The site on this DUF1870 family protein posed a problem of mixed chemistry: a helical patch of leucine, isoleucine and phenylalanine lay beside polar side chains bearing both kinds of charge. A binder had to cover the nonpolar surface while accommodating groups that would otherwise be solvated by water. The starting design was a helical minibinder of 89 residues.

Target sequence: MPISHDGLFFNISISLPFKLNKLSCDSSQAVSGLIVLLCNIDFLTCRQIMNGYELKALRLIFAMTTQECAQWIALDGNEANWQQWENGDHDIPANVIETLLTMRSQRKDRIHAIISKINSRIGNNTMRYFNDLSSFQAVYPNADFLEWKIYQSVANELYAHDLERLC

Starting binder sequence: STEEDRAFVDMIADRLRILLENEDVFWEFLARNGLGDPDDQSDEGFLDTMEEFIDEGEEELLDMFPDNPEVRERARERFEELRRKLAAR

Predicted complex (target, then binder):
């Protein structure tokens, strides 16, 4: 097999949202200024950053169920909460907004990078497709569920635009 | 640990990316922190302030991790990405 399309033209390092404890952000640290302000994500809860329709649209773009979103994005395992956010019944939590805006940005970057390689005539026009997380992790051992969904969403978009065949 | 410190760097860079890519979020960040003039939301002011945030954020991160070359390299890498995105605006 010649050099794989994924390894040559889609060298992805996907960075997903921060989940560490918050000790390094405490006011007791020597850190002040911009980083301290960025540690407080409450600025993501302002009105109209993301509404319920946009939340639902991103979930569908990533081919995720409301249960998967509750498990892997909200991290509360509570599907009913997610449905309330999509319905506009409650404000969307800042961590959910942060995660989805990050995933959207990474998806956009990956699509642009692959299109750039296609336009430069570097790659074959095929992209490997993974029916489950296990098969994805066999190729990308450190990848998690959200990284798999981002990858699959990129593959879907490129096929939908006749830019990649899937294999 | 080095893993935790890299994740912290990634968190900071990701939040700066959110500000850079979502101007309404950027203006809310300024307003909540008493920064800037809420009546002056110009494109030039946005780009200038984001450049300052990127420069200041990198300097602060490097100062936090003076003895960890892996974390420092991650910070430089992530902030170079931010600068490329800023220049593309």
């Amino acid at each position: 097999m010649p050099i794989s399309h994924d390894g040559l033209f889609f060298n992805i390092s996907i960075s997903l949202p921060f989940k560490l404890n918050k000790l390094s952000c405490d006011s007791s640290q020597a850190v002040s200024g911009l980083i301290v302000l960025l540690c407080n994500i409450d600025f993501l809860t302002c009105r109209q950053i993301m509404n319920g329709y946009e939340l639902k649209a991103l979930r569908l773009i990533f081919a995720m169920t409301t249960q998967e979103c509750a498990q892997w994005i909200a991290l509360d395992g509570n599907e009913a909460n997610w449905q309330q956010w999509e319905n506009g019944d409650h404000d969307i939590p800042a961590n959910v907004i942060e995660t989805l805006l990050t995933m959207r940005s990474q998806r956009k970057d990956r699509i642009h990078a692959i299109i750039s390689k296609i336009n430069s005539r570097i790659g074959n026009n095929t992209m490997r497709y993974f029916n489950d997380l296990s098969s994805f992790q066999a190729v990308y051992p450190n990848a998690d569920f959200l990284e798999w969904k981002i990858y699959q969403s990129v593959a879907n978009e490129l096929y939908a635009h006749d830019l990649e065949r899937l294999c | 640990s080095t893993e935790e410190d890299r994740a912290f760097v990634d968190m900071i860079a990701d939040r700066l990316r959110i500000l850079l890519e979502n101007e309404d979020v950027f203006w809310e960040f300024l307003a909540r922190n008493g920064l800037g003039d809420p009546d002056d939301q110009s494109d030039e002011g946005f780009l200038d302030t984001m450049e300052e945030f990127i420069d200041e954020g990198e300097e602060e991160l490097l100062d936090m991790f003076p003895d960890n070359p892996e974390v420092r390299e991650r910070a430089r890498e992530r902030f170079e990405e931010l600068r490329r995105k800023l220049a593309a605006r």

Every structure and outcome here was computed, and none was measured in a laboratory. Each design carried one edit to the template, meaning the best binder up to that point. Residues belong to the binder unless identified as the target's.

## Design 1: Glu28

The first design had alanine in place of Glu28, which lay in helix 2 against the target's Cys46. The predicted verdict on binding was strongly unfavorable, and the starting design remained the template. Alanine made no lasting contact, and the binder shifted. A methyl group was probably too short to cover this edge of the site.

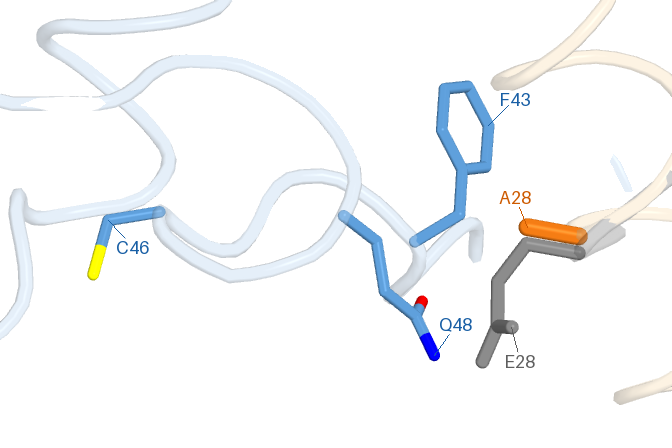
Alanine in place of Glu28 near target Phe43, Cys46 and Gln48, with the old side chain gray, the new one orange and target residues blue. These views use one predicted model apiece and draw its polar contacts as dashes; the description keeps to bonds found in a majority of the models.

## Design 2: Asp10

Tyrosine went in place of Asp10, a helix 1 residue that only grazed the target's Ser15. As a variant of the template, this was a far weaker predicted binder. The ring found no steady partner, and the binder moved, separating Arg15, Leu19 and Phe29 from target Leu38, Phe43 and Leu34, respectively. The edit seemingly disturbed the central packing without adding any of its own.

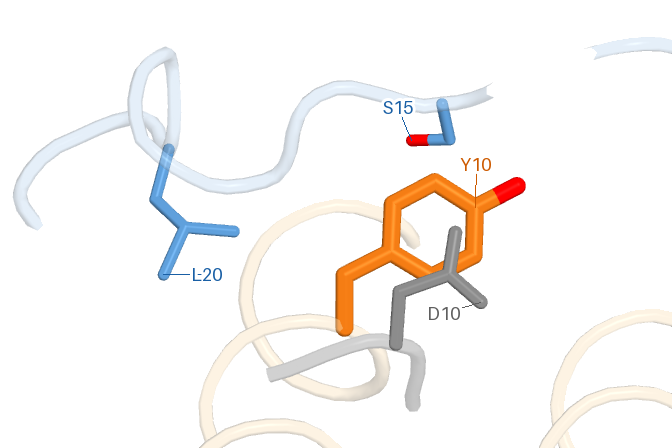
Tyrosine in place of Asp10, with target Ser15 and Leu20.

## Design 3: Glu60

This design had isoleucine in place of Glu60, which reached from helix 3 to hydrogen-bond with the backbone of target Leu34 and Ile35. Its computed affinity was much lower than the template's. Isoleucine touched target Val31, Ser32 and Ile35, while Phe29 lost target Leu34 and Phe43. Hydrocarbon cannot accept hydrogen bonds, so the edit probably removed a polar anchor that positioned the binder.

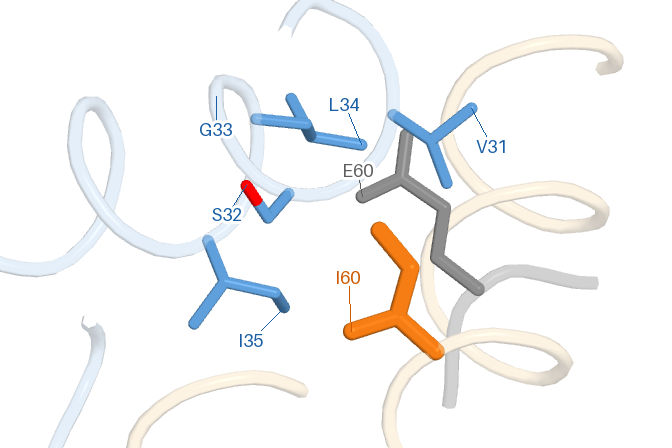
Isoleucine in place of Glu60, with target residues Val31 through Ile35.

## Design 4: Glu56

Next came tryptophan in place of Glu56, a helix 3 residue that brushed the target's Leu34. The prediction was a sharp reduction in binding. The indole met target Leu20, Gly33 and Leu34, but the binder was displaced, and Arg17 lost its hydrogen bond to target Ser105. Accommodating the large ring apparently cost more than its contacts returned.

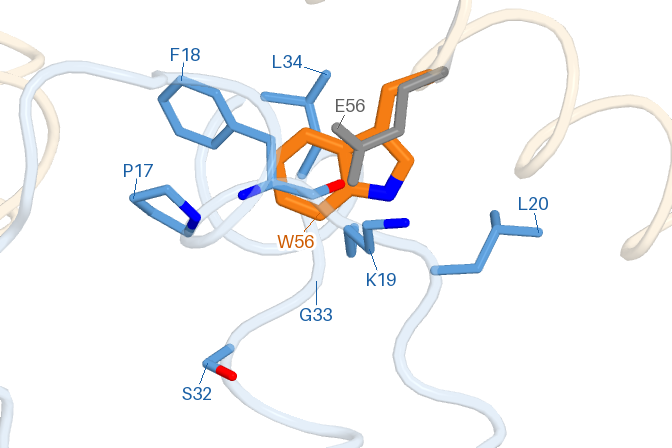
Tryptophan in place of Glu56, with target Leu20, Gly33, Leu34 and their neighbors, and the old binder superposed on the new pose.

## Design 5: Met11

Tyrosine was put in place of Met11, which rested against the target's Phe18 from helix 1. The substitution greatly reduced predicted affinity. Tyrosine lay against target Cys39 instead, and both Arg15 and Ile18 lost their packing against target Glu98. The rigid ring may have forced an adjustment of the helix that flexible methionine did not require.

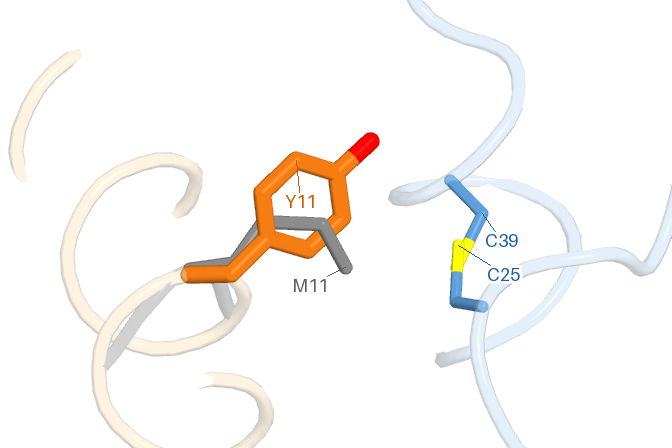
Tyrosine in place of Met11, with target Cys25 and Cys39, and the old binder superposed on the new pose.

## Design 6: Glu4

The edit was isoleucine in place of Glu4, which sat early in helix 1 with no persistent target contact. Here the predicted verdict was neutral, and the template was retained. Isoleucine reached the target's Leu23 as the binder shifted, but such a peripheral contact probably buried too little surface to matter.

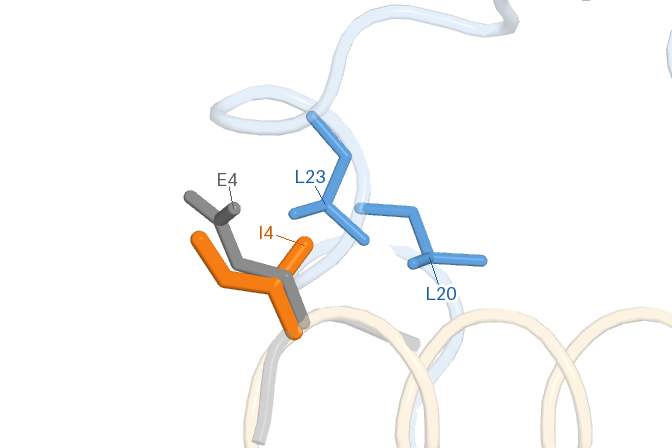
Isoleucine in place of Glu4, with target Leu20 and Leu23.

## Design 7: Asp14

Glutamate was tried in place of Asp14, a helix 1 residue in glancing contact with target Ser15 and Thr102. The variant was modelled as a far weaker binder than the template. It could not be placed reliably on the target. The edit preserved the charge and added only a methylene, and the old contacts did not explain so large an effect.

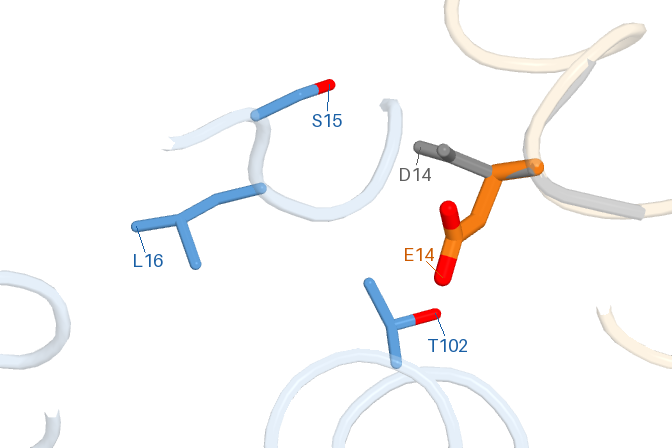
Glutamate in place of Asp14, with target Ser15, Leu16 and Thr102, and the variant superposed on the earlier pose.

## Design 8: Phe29

This design had leucine in place of Phe29, whose ring projected from helix 2 among target Leu34, Leu37, Leu38 and Phe43. Its expected affinity fell far below the template's. Leucine reached only target Leu37 and Ile41, and in the altered complex Leu19 lost target Phe43. Nonpolar character alone seemed insufficient, since spanning this patch probably took the breadth of a ring.

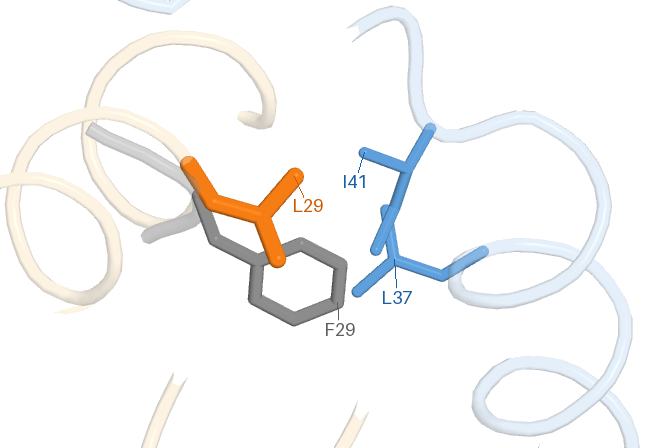
Leucine in place of Phe29, with target Leu37 and Ile41, and the old binder superposed on the new pose.

## Design 9: Arg15

Asparagine went in place of Arg15 in helix 1. The arginine had lain along target Leu38 and Ile41, hydrogen-bonded to the backbone of target Leu38 and Cys39, and formed a salt bridge with target Glu98. The prediction was a severe loss of binding, and no dependable arrangement of the complex emerged. Short and neutral, asparagine presumably could not reproduce that combination of reach, hydrogen bonding and charge.

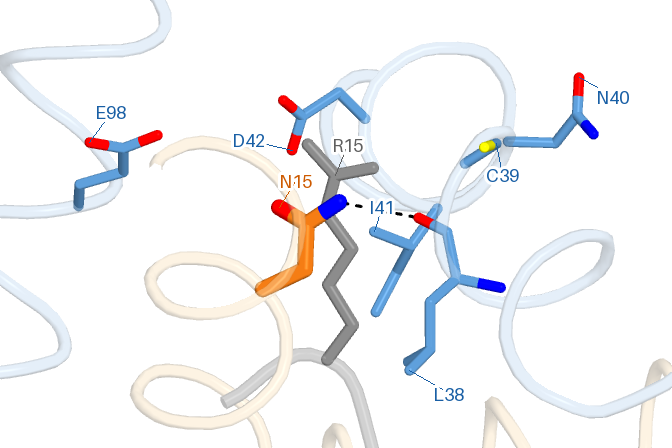
Asparagine in place of Arg15, with target residues Leu38 through Asp42, and Glu98.

## Design 10: Ile12

Phenylalanine was put in place of Ile12, which fitted against target Ile35 and Leu38 from helix 1. The substitution reduced predicted affinity. The ring added target Leu34 and Cys39 to those partners, but the binder moved: Phe8 lost target Ile35, and Arg15 exchanged its backbone hydrogen bond to target Cys39 for one to Asn40. The extra bulk probably unsettled its neighbors.

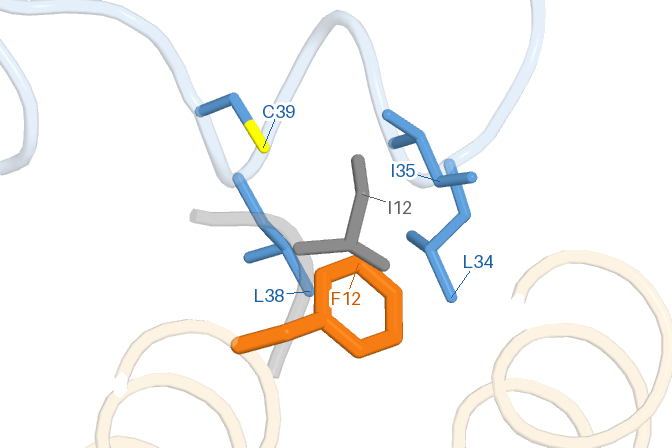
Phenylalanine in place of Ile12, with target Leu34, Ile35, Leu38 and Cys39.

## Design 11: Arg32

The edit was histidine in place of Arg32, a helix 2 residue that lay against target Asp42 and Phe43 and hydrogen-bonded to target Thr45. The predicted verdict was favorable, and this design became the template. Histidine kept the packing without the hydrogen bond, and a shift of the binder brought Glu28 against target Ile49. A compact ring may have seated helix 2 better than the long arginine had.

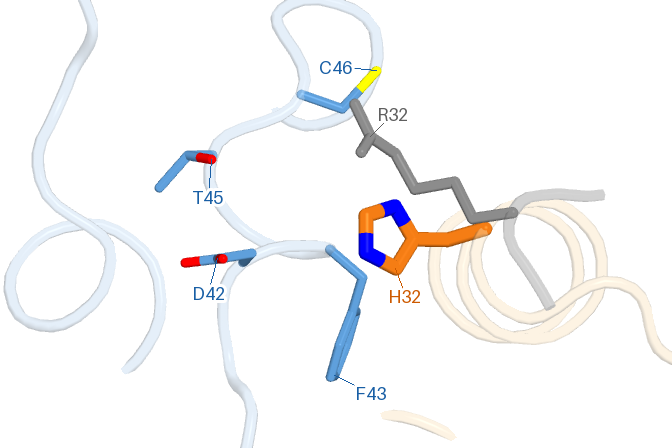
Histidine in place of Arg32, with target Asp42, Phe43, Thr45 and Cys46.

## Design 12: Asn33

Glutamine was tried in place of Asn33, which touched the target's Leu37 from helix 2. Beside the His32 template, this was a much weaker predicted binder. Glutamine kept that contact, but the binder shifted, Val25 lost target Phe43, and Arg15 lost target Ile41 and its backbone hydrogen bond to target Cys39. The longer amide may have pushed the interface out of register.

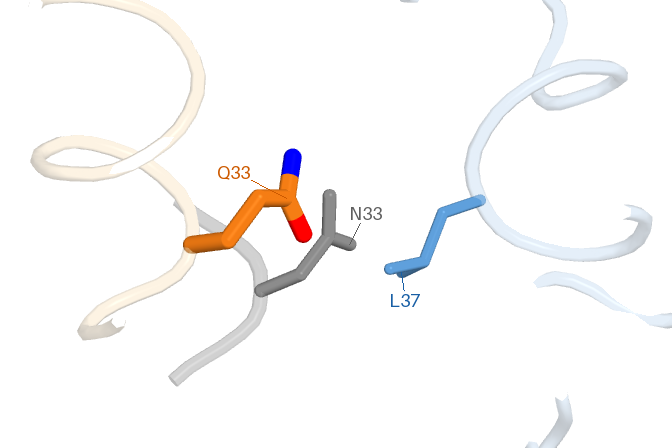
Glutamine in place of Asn33, with target Leu37.

## Design 13: Ile12

This design had valine in place of Ile12, the helix 1 neighbor of target Ile35 and Leu38. Its computed affinity was lower than the template's. Valine still touched target Ile35 but fell short of Leu38. Together with the phenylalanine result, this suggested a space closely matched to isoleucine.

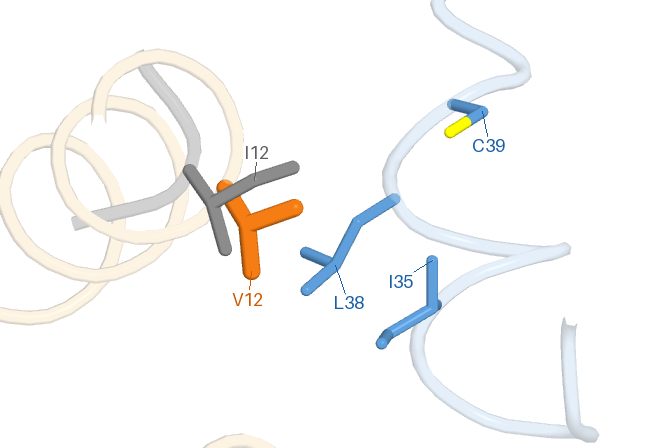
Valine in place of Ile12, with target Ile35, Leu38 and Cys39.

## Design 14: Phe29

Arginine went in place of Phe29, the ring lying among target Leu34, Leu37, Leu38 and Phe43. Binding was predicted to drop steeply, and the variant had no well-defined position on the target. Arginine lacked the phenyl ring, as leucine had, and probably also brought a charge that was costly to bury in nonpolar surroundings.

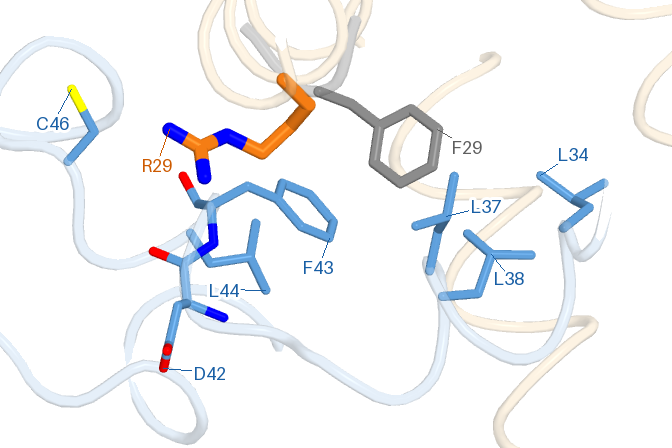
Arginine in place of Phe29, with target Leu34, Leu37, Leu38, Phe43 and their neighbors, and the variant superposed on the earlier pose.

## Design 15: Arg17

Asparagine was put in place of Arg17 in helix 1, which in the current template touched and hydrogen-bonded to the target's Thr102. The substitution enhanced predicted affinity, and the design, now carrying Asn17 and His32, became the template. Asparagine hydrogen-bonded to target Ser105, and Arg15 regained packing against target Glu98 that it had lost with the histidine edit. The short amide may have supplied a hydrogen bond at a lower cost in side-chain freedom.

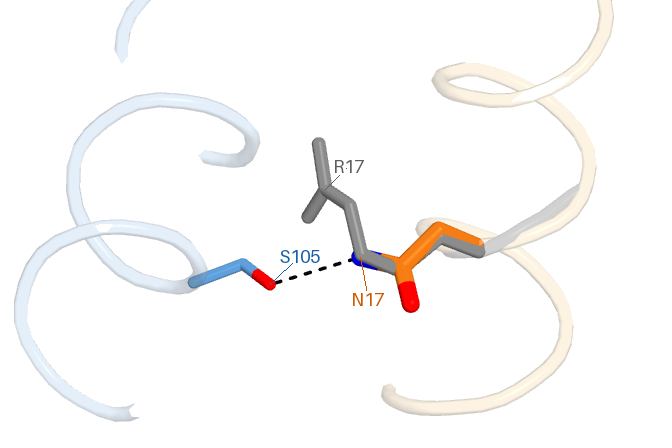
Asparagine in place of Arg17, with target Ser105, and the old binder superposed on the new pose.

## Design 16: Glu21

The edit was lysine in place of Glu21. This helix 1 glutamate hydrogen-bonded to target Ser105 and formed a salt bridge with target Lys108, although it also lay near the like charge of target Asp109. The predicted verdict was strongly unfavorable. Lysine paired with target Asp109, but the links to Lys108 and Ser105 vanished, including the one from Asn17. Relieving a repulsion apparently did not compensate for dismantling that network.

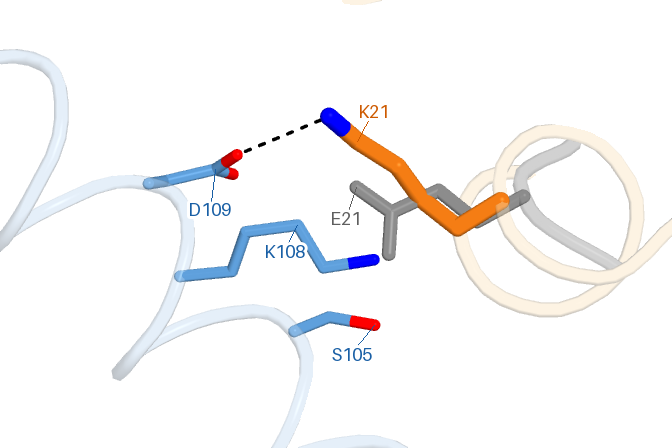
Lysine in place of Glu21, with target Ser105, Lys108 and Asp109.

## Design 17: Arg15

Phenylalanine was tried in place of Arg15, which joined the backbone of target Leu38 and Cys39 to the carboxylate of target Glu98. The variant was modelled as a far weaker binder than the template. The ring lay against target Leu38, Ile41 and Phe43 but made none of the polar bonds, and Leu19 lost target Phe43. As with asparagine, the missing guanidinium group was the likely cause.

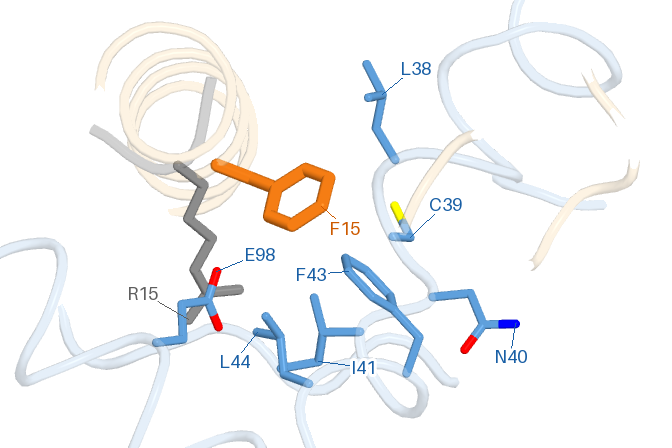
Phenylalanine in place of Arg15, with target Leu38, Cys39, Ile41, Phe43, Glu98 and their neighbors.

## Design 18: His32

This design had aspartate in place of His32, which rested against target Asp42 and Phe43. Its expected affinity was much lower than the template's. Aspartate merely skimmed target Thr45, while Glu28 lost target Phe43 and Ile49. Unlike arginine or histidine, it offered little surface for packing, and its charge was probably repelled by target Asp42.

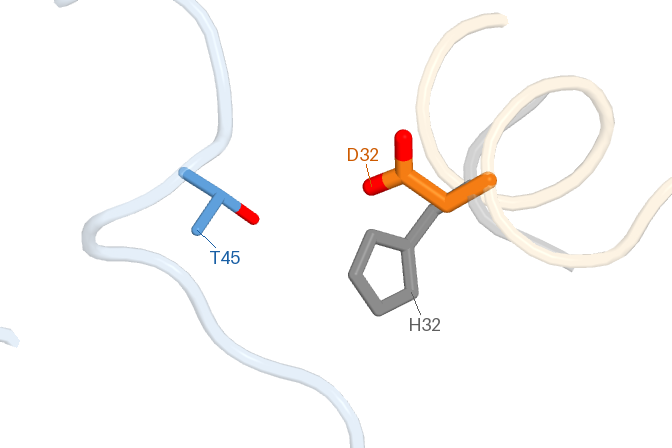
Aspartate in place of His32, with target Thr45, and the old binder superposed on the new pose.

## What the predictions favored

The best binder overall was design 15, with histidine in place of Arg32 and asparagine in place of Arg17. It was predicted to bind far better than the starting design, and its interface was modelled with confidence.

Final binder sequence: STEEDRAFVDMIADRLNILLENEDVFWEFLAHNGLGDPDDQSDEGFLDTMEEFIDEGEEELLDMFPDNPEVRERARERFEELRRKLAAR

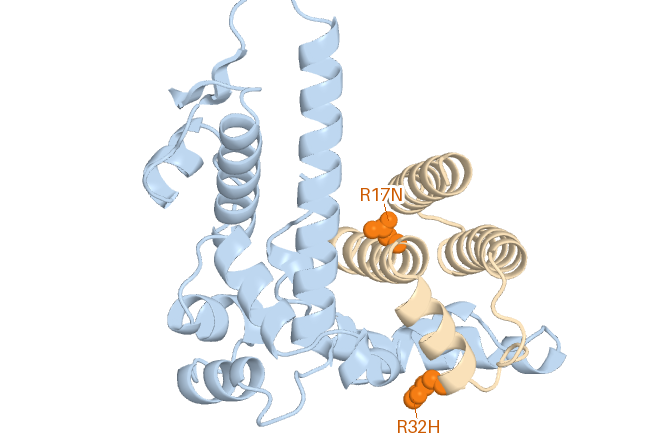
The final complex, with the target pale blue, the binder pale orange and the side chains that differ from the start as orange spheres.

The predictions favored a closely fitted nonpolar center: phenylalanine at binder position 29 across target Leu34, Leu37, Leu38 and Phe43, and isoleucine at 12 against target Ile35 and Leu38. Polar anchors flanked it, with Arg15 engaging the target's backbone and Glu98, Glu60 bonding to the backbone of target Leu34 and Ile35, and Glu21 meeting target Ser105 and Lys108. At the margins, compact polar residues were preferred at 17, 32 and 33 (asparagine, histidine and asparagine), while position 28 did better with glutamate's reach than with alanine.

The changes to avoid, by these predictions, were hydrocarbons in place of polar anchors, resizing of the central side chains, new aromatic bulk at 10, 11 or 56, and lengthening at 14 or 33. Positive charge at 21 or 29 and negative charge at 32 were also disfavored. Added contacts were a poor guide whenever they came at the expense of existing ones.